Nanobody recognition of a HigA-family addiction module antidote protein

The site on this bacterial HigA-family antidote protein poses a mixed chemical problem. Its helices place acidic side chains beside nonpolar ones, and a proline-rich loop runs alongside with backbone groups available for hydrogen bonding. A binder must cover the nonpolar surface while compensating any polar groups that it takes out of water.

Target sequence: MVRVPKYGPPTHPGEMLFEEFLEPLKMTQVELAERLGVSYPRINELIHGKRGVTPDTALRLERLFGMEAQFWLNLQLAWDLYHVSHSPSAKVIRKIKLLPGLARGVNG

Starting nanobody: QVQLQESGGGLVQPGGSLRLSCAASGTSSMSPVMGWYRQAPGKERELVASIIGNDRIRYAESVEGRFTISRDNVKNTLYLQMNSLKPEDTAMYYCRDRLTGSWGQGTQVTVSS

Backbone model:
Amino acid sequence: MVRVPKYGPPTHPGEMLFEEFLEPLKMTQVELAERLGVSYPRINELIHGKRGVTPDTALRLERLFGMEAQFWLNLQLAWDLYHVSHSPSAKVIRKIKLLPGLARGVNG
Amino acid sequence: QVQLQESGGGLVQPGGSLRLSCAASGTSSMSPVMGWYRQAPGKERELVASIIGNDRIRYAESVEGRFTISRDNVKNTLYLQMNSLKPEDTAMYYCRDRLTGSWGQGTQVTVSS
């Protein structure tokens, strides 16, 4: 049985960068690397989801495109949380007990 | 865990209008990164309109000038106003929270004379 998941993986920052910036602006990865002052492999790996956005990359993207560094880092955070939550570590993490006297957060 | 529910689809004649809604629940606020997608029979799902925050808005070329995306952060609802509808707009329309990857179940829009 094949189910269509209600909750899919978040958008990788590289996918967002390509779809919302490079493709509409008709900017190549080479041009992006030049304008950001970084190597082509760094950009290529980001676009293909093999590399995450670091604070350095996020700040460079903020300067070039005007989209805040926190936007890029929030995408990366969501991506990383998703993958940890769907990794073998998730089983171990779920067994950690709430410290007596505290309450869990309201999200989720 | 965001849950999304689309509504507002239906059967409409060419040139008509529909307003789609996407209600978000399971969160105190809707994600800043939202989009509307559509999938016609036999075709791949495609992005129709995107919104980041309240003011970075983009449209697929095929719908620009006819469709308007907007959001109401108090009601936690995303909208797609579709005007001047054409038969080629016939598709299942999906709301997506692009930050979390969540999809709604979709609402059917059918444009035929």

Residues are numbered sequentially along each chain, not by an antibody convention. All structures and outcomes here are computed predictions, and none is a laboratory measurement.

At the outset, the nanobody's CDR2 loop lies against target Glu20, Phe21 and Pro24, and its CDR1 reaches target Met16 and Phe71. CDR3 meets the acidic pair Glu19 and Glu20, Leu75 and the proline-rich loop of the target. Each step makes replacements in the best nanobody so far, the working design, and is compared with it.

1. Ser29→Phe + Pro32→Ala + Gly53→Asn leaves the modelled interface about as good as before, and the working design stays. Positions 29 and 32 in CDR1 and 53 in CDR2 have no persistent contact with the target in either version, which probably explains the tolerance. Even the large phenylalanine finds no surface to cover.

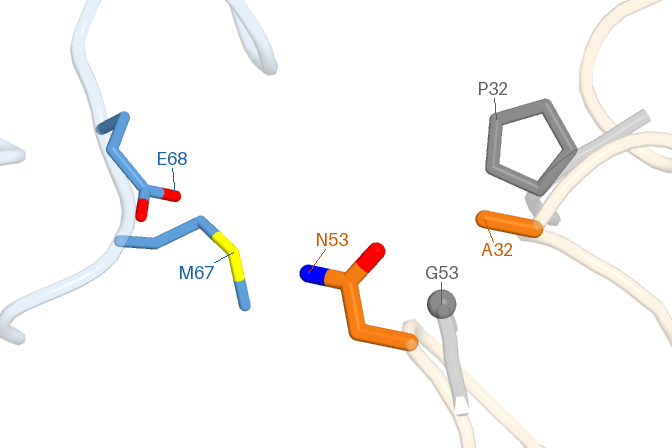
Gly53→Asn and Pro32→Ala with target Met67 and Glu68, showing old side chains in gray, new ones in orange and target residues in blue. Dashes in these pictures mark polar contacts in a single prediction; the text follows the consensus of the predictions, so the two can differ.

2. Arg96→Met scores above the starting design and is carried forward. This CDR3 arginine only grazes target Pro9, Thr11 and Glu15, and methionine grazes just the proline and threonine. Elsewhere, nanobody Leu47 settles against target Glu19 and nanobody Glu61 pairs with target Lys26, although nanobody Arg98 gives up some contact with target Thr11 and Glu20. A neutral side chain may avoid the cost of sheltering a poorly paired charge.

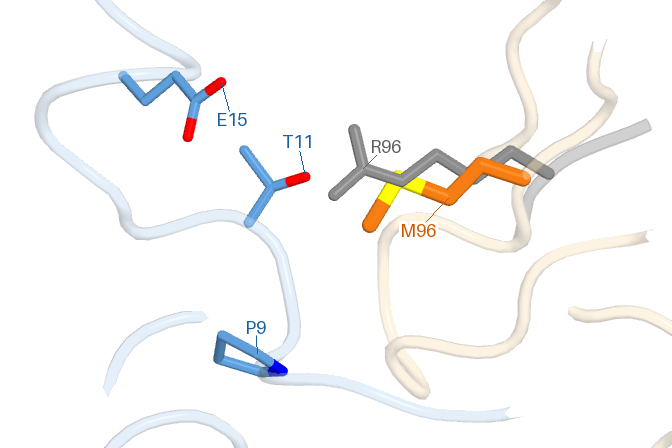
Arg96→Met with target Pro9, Thr11 and Glu15.

3. Arg98→Ser is predicted to be severely damaging and is dropped. In CDR3, the arginine forms salt bridges to target Glu19 and Glu20, rests on target Met16 and hydrogen-bonds backbone to backbone with target Thr11. The variant has no reliable modelled placement. Serine is presumably too short to reach the carboxylates, and it has no charge to offer them.

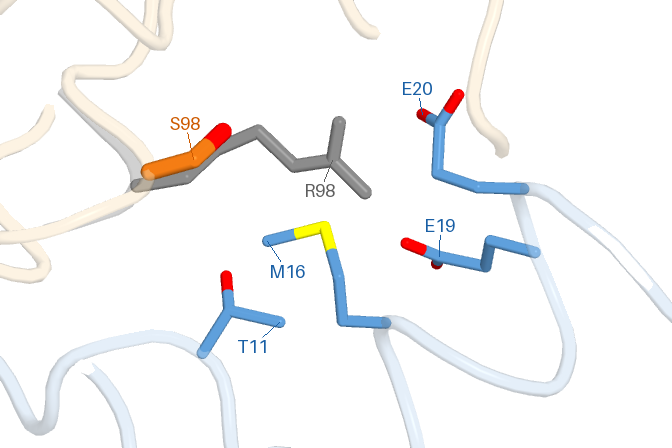
Arg98→Ser laid onto the earlier design's pose, with target Thr11, Met16, Glu19 and Glu20.

4. With Gly101→Trp the modelled interface deteriorates sharply, so glycine stays. The backbone of this CDR3 residue hydrogen-bonds to that of target Gly8, whereas the tryptophan variant cannot be positioned with confidence. So close an approach between main chains probably leaves no room for an indole ring.

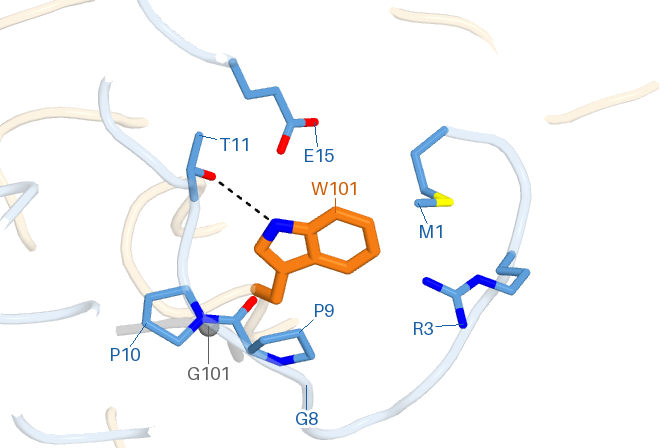
Gly101→Trp with target Arg3, Gly8, Pro9, Pro10 and neighbouring residues.

5. Val33→Thr + Arg58→Phe + Gly101→Asn scores far below the working design and is discarded. Before the change, CDR1 Val33 brushes target Met16 and Phe71, CDR2 Arg58 pairs with target Glu20 and lies on target Pro24, and Gly101 bonds to the target backbone. No dependable complex emerges afterwards. Crowding at position 101 would agree with step 4, but the three effects cannot be separated.

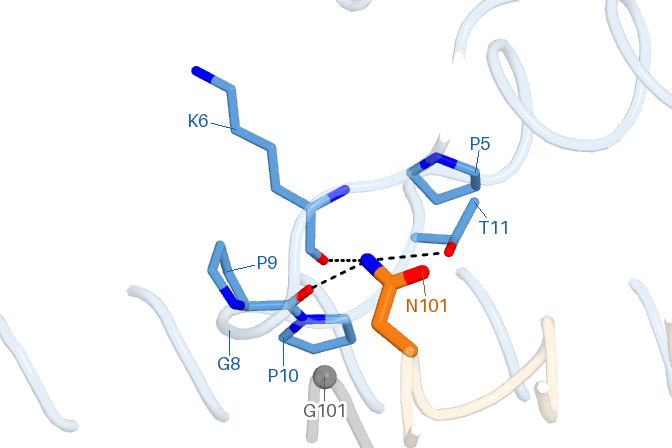
Gly101→Asn with target Gly8, Pro9, Pro10 and neighbouring residues.

6. Arg98→Leu is predicted to weaken binding greatly, and the arginine is retained. Like serine, leucine yields no trustworthy arrangement of the chains. It could in principle cover target Met16, but it cannot replace the salt bridges to target Glu19 and Glu20. The two results together suggest that this position needs a positive charge with a long reach.

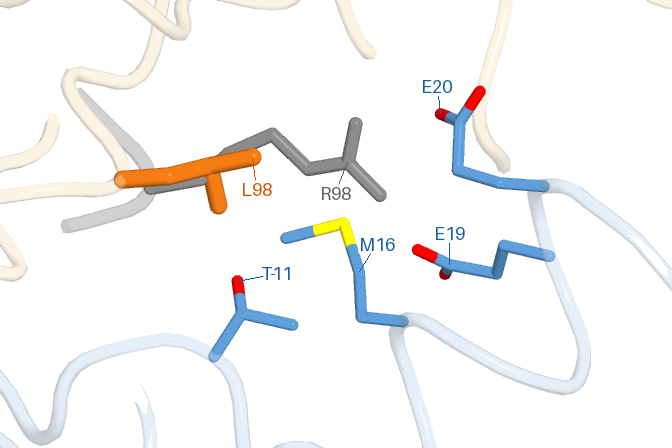
Arg98→Leu laid onto the earlier design's pose, with target Thr11, Met16, Glu19 and Glu20.

7. Leu99→Glu scores below the working design and is not kept. Both side chains at this CDR3 position lie against target Leu75, but glutamate brings a carboxylate to a nonpolar surface, probably at a cost in hydration. Nanobody Arg98 regains a hydrogen bond to target Thr11, while nanobody Leu47, Arg56 and Glu61 lose contact with target Glu19, Met67 and Lys26, respectively.

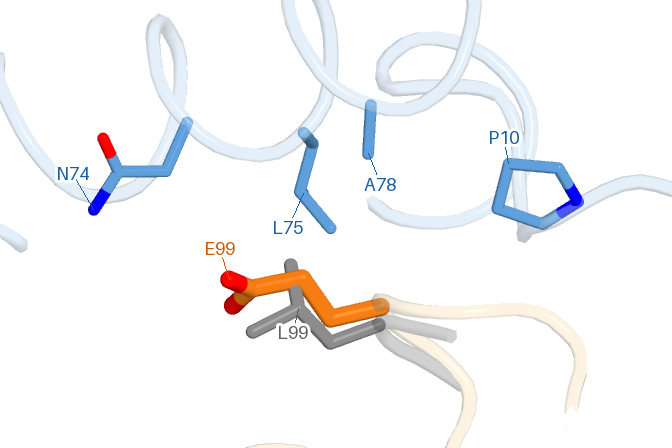
Leu99→Glu with target Pro10, Asn74, Leu75 and Ala78.

8. Ser29→Lys + Pro32→Ser + Arg58→Leu improves the modelled interface, and the variant becomes the working design. Neither CDR1 position holds a lasting contact before or after. In CDR2, Leu58 forgoes the arginine's salt bridge to target Glu20 but still covers that residue and target Pro24, and nanobody Val33 closes onto target Phe71. Leucine plausibly suits the proline ring while nanobody Arg56 and Arg98 satisfy the glutamate, though its contribution is not isolated.

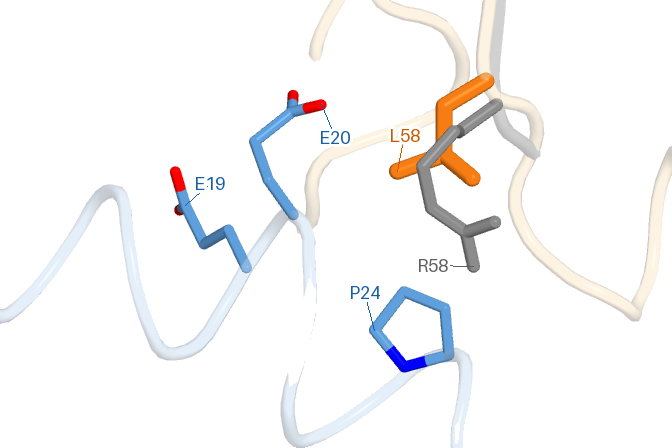
Arg58→Leu with target Glu19, Glu20 and Pro24.

9. Leu99→Lys is predicted to be highly damaging, so leucine remains. The contact with target Leu75 gives way to a complex with no well-defined geometry. Since glutamate also fares poorly here, the patch appears to disfavor charge of either sign.

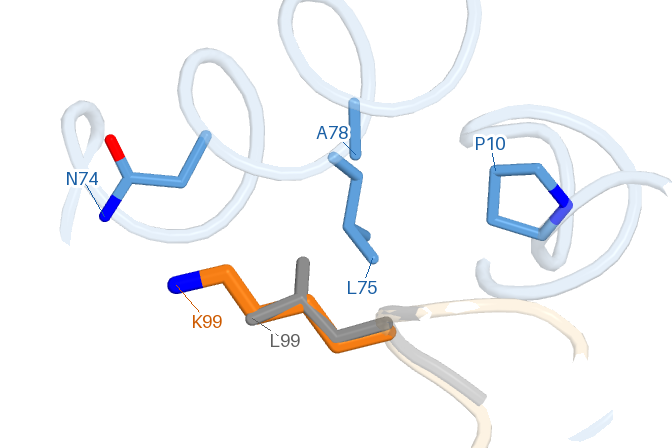
Leu99→Lys laid onto the earlier design's pose, with target Pro10, Asn74, Leu75 and Ala78.

10. Arg56→Ile + Leu58→Arg + Met96→Arg scores far below the working design and is set aside. CDR2 Arg56 binds both the carboxylate and the backbone of target Glu20 while lying across target Phe21 and Met67. Isoleucine cannot supply those polar bonds, and the variant's placement is uncertain. The other two replacements restore arginines removed in favorable steps, so position 56 cannot be singled out.

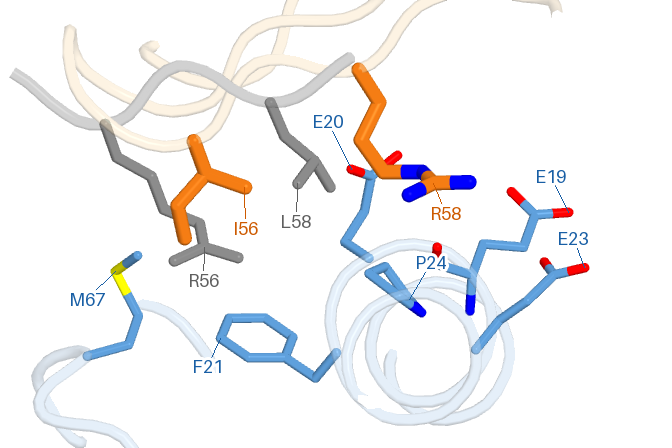
Arg56→Ile and Leu58→Arg with target Glu20, Phe21, Pro24, Met67 and neighbouring residues.

11. Under Arg56→Trp + Leu99→Ala + Thr100→Ser the modelled interface deteriorates markedly, and none is adopted. Tryptophan still covers target Phe21 and Met67 but loses the polar bonds to target Glu20. Alanine only skims target Leu75, and CDR3 position 100 remains marginal to target Gly8 and Pro10. Nanobody Val33 gains contact with target Met16, but nanobody Tyr37 and Glu61 let go of target Glu19 and Lys26. Lost polar bonds and thinner nonpolar coverage may both contribute.

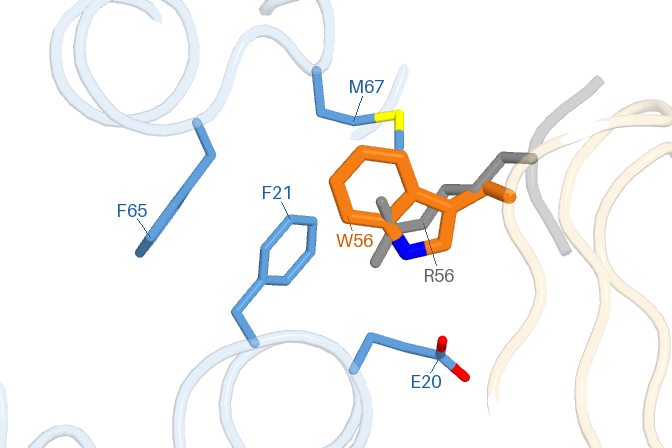
Arg56→Trp with target Glu20, Phe21, Phe65 and Met67.

12. Ser50→Val + Leu58→Val + Thr100→Leu is predicted to weaken binding substantially and goes no further. The variant has no convincing fit to the target. Valine at CDR2 position 50 lacks the hydroxyl that hydrogen-bonds to target Glu20, and at 58 it may be too short to cover target Pro24. The outgoing Thr100 has only a glancing contact with the target loop.

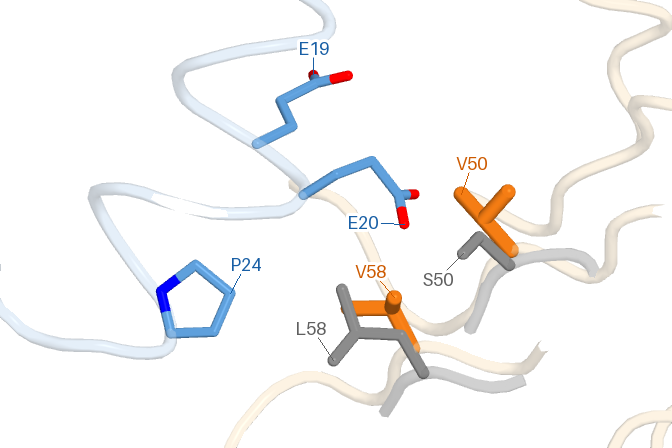
Leu58→Val and Ser50→Val laid onto the earlier design's pose, with target Glu19, Glu20 and Pro24.

13. Thr100→Leu alone is predicted to be tolerated, scoring about level with the working design, which is unchanged. Threonine brushes target Gly8 and Pro10, and leucine finds no stable partner. This points to the valines, singly or together, as the likelier cause of the loss in step 12.

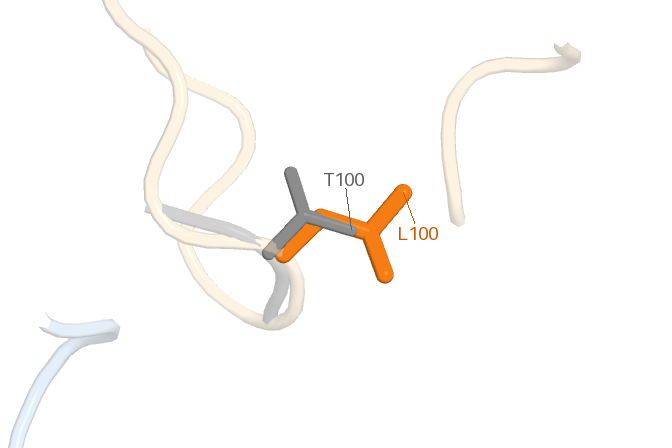
Thr100→Leu, with no target residue close enough to be drawn.

14. Lys29→Ser + Leu58→Arg + Met96→Arg scores well below the working design, a large loss, and is rejected. Position 29 stays clear of the target. Arg58 recovers its salt bridge to target Glu20 and a hydrogen bond to the target Glu19 backbone, while Arg96 bonds to the backbone of target Pro9 and pairs with target Glu15. Nanobody Val33, however, slips off target Phe71. The contacts do not readily explain the size of the loss, but added salt bridges evidently need not improve a design.

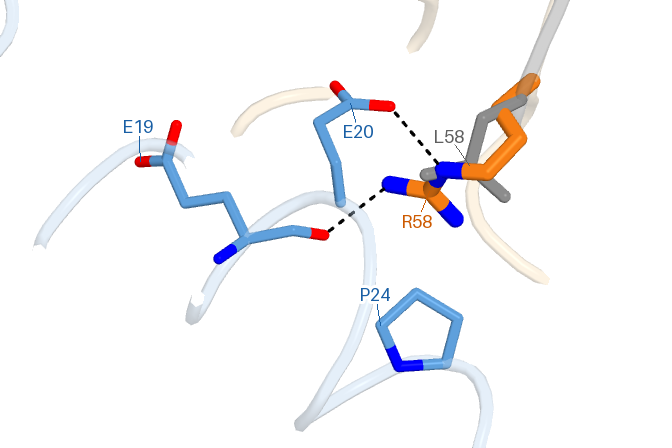
Leu58→Arg with target Glu19, Glu20 and Pro24.

15. Val33→Leu + Leu99→Val + Ser102→Arg is predicted to be strongly damaging and is not retained. The outgoing residues rest on target Phe71, Leu75 and, for CDR3 Ser102, Tyr7. The variant settles into no reliable orientation. The first two replacements preserve nonpolar character but alter reach and branching, while the third adds bulk and charge, so any could disturb the fit.

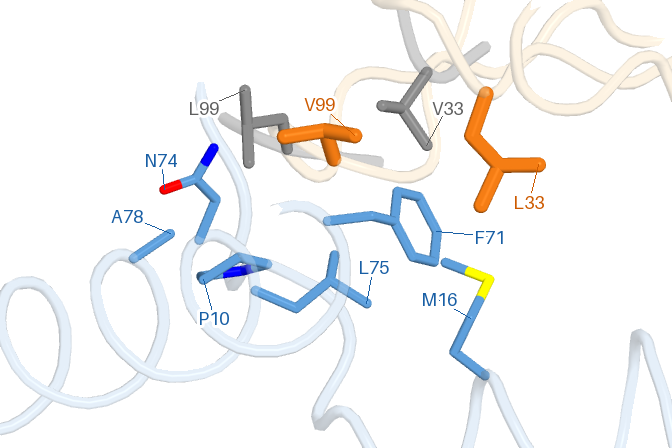
Leu99→Val and Val33→Leu with target Met16, Phe71, Leu75 and neighbouring residues.

16. Ser28→Tyr + Thr100→Leu + Ser102→Asn is predicted to be advantageous and gives the new working design. CDR1 position 28 makes no persistent contact either way. Leu100 now lies against target Arg3, while Asn102 touches target Tyr7 more lightly than serine does. Nanobody Gln3 gains contact with that tyrosine, and the backbone of nanobody Lys29 hydrogen-bonds to target Arg3. In exchange, nanobody Leu47 and Tyr94 leave target Glu19 and Val4, and Gly101 loses its backbone bond. Since Leu100 alone is neutral, the gain seems to need at least one accompanying replacement, perhaps through a shift of the target's N-terminal segment.

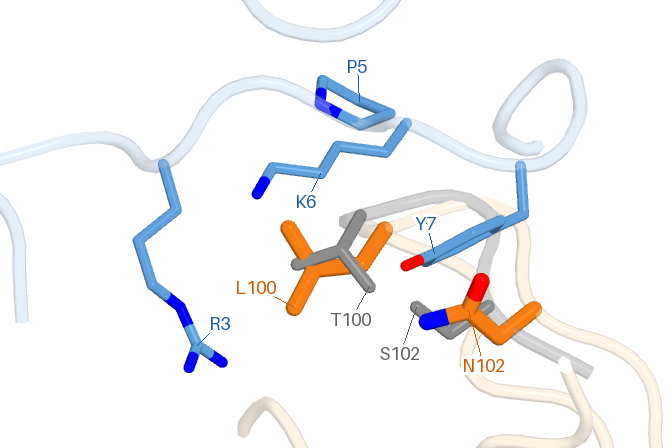
Thr100→Leu and Ser102→Asn with target Arg3, Pro5, Lys6 and Tyr7.

17. With Arg56→Tyr + Leu99→Val + Leu100→Arg the modelled interface deteriorates severely, and the working design stands. No credible complex is obtained. Tyrosine cannot form the salt bridge to target Glu20, valine has less reach toward target Leu75, and the new arginine may be repelled by target Arg3. Their individual shares are unknown.

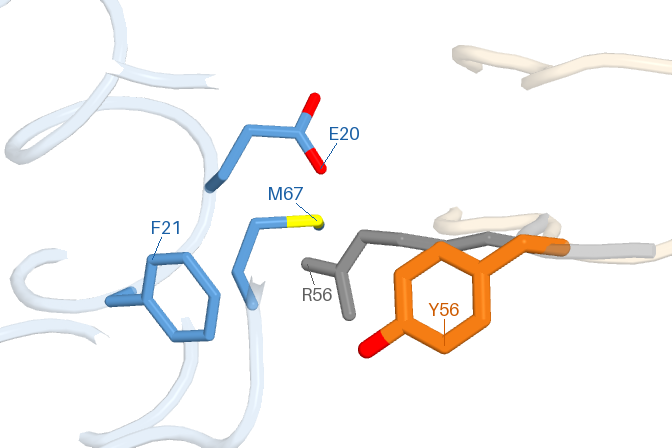
Arg56→Tyr laid onto the earlier design's pose, with target Glu20, Phe21 and Met67.

18. Arg56→Ile + Leu58→Trp + Gly101→His scores far below the working design and is abandoned. The variant again lacks a dependable position on the target. It removes a charged partner of target Glu20, puts a large ring where leucine meets target Pro24, and adds a side chain where glycine skirts the target loop from Tyr7 to Pro10. Lost pairing and crowding are both plausible causes.

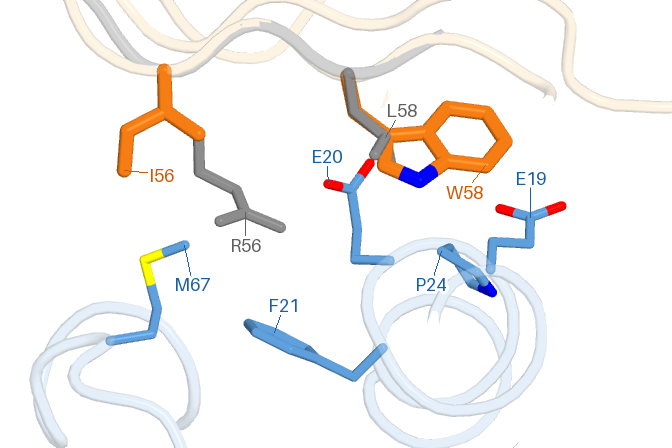
Arg56→Ile and Leu58→Trp laid onto the earlier design's pose, with target Glu19, Glu20, Phe21, Pro24 and Met67.

The best design is that of step 16, which scores far above the start and has a confidently predicted interface. It carries Ser28→Tyr + Ser29→Lys + Pro32→Ser + Arg58→Leu + Arg96→Met + Thr100→Leu + Ser102→Asn.

Final nanobody: QVQLQESGGGLVQPGGSLRLSCAASGTYKMSSVMGWYRQAPGKERELVASIIGNDRILYAESVEGRFTISRDNVKNTLYLQMNSLKPEDTAMYYCMDRLLGNWGQGTQVTVSS

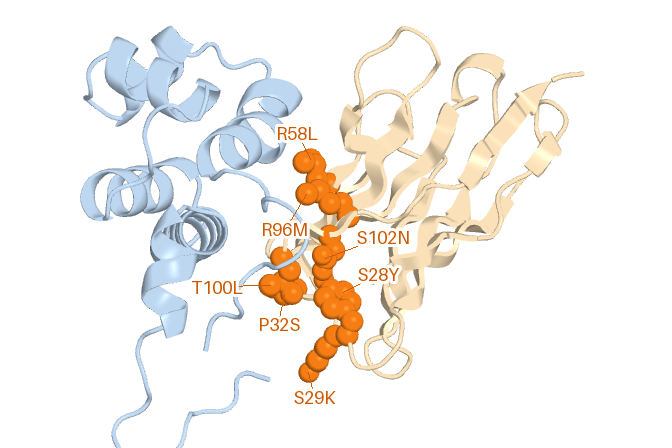
The whole final complex, with the target in pale blue, the nanobody in pale orange and the side chains that differ from the start as orange spheres.

The predictions favor a binder that meets target Glu19 and Glu20 with well-placed polar groups. The clearest need is the long, positive side chain of nanobody Arg98. Nanobody Arg56 and the hydroxyl of Ser50 also serve Glu20, although they are replaced only in combinations. In the framework, Tyr37 hydrogen-bonds to target Glu19 and Glu61 pairs with target Lys26.

Around this polar centre, the predictions favor moderately sized nonpolar side chains on the nanobody: Leu99 against target Leu75, Leu58 against target Pro24, and Val33 and Ile52 against target Phe71. They prefer methionine to arginine at nanobody position 96 and glycine at 101, while Leu100 against target Arg3 appears useful only in context. They disfavor neutral replacements at 98, charge at 99, bulk at 101, and the joint return of arginines to 58 and 96, even when those form salt bridges.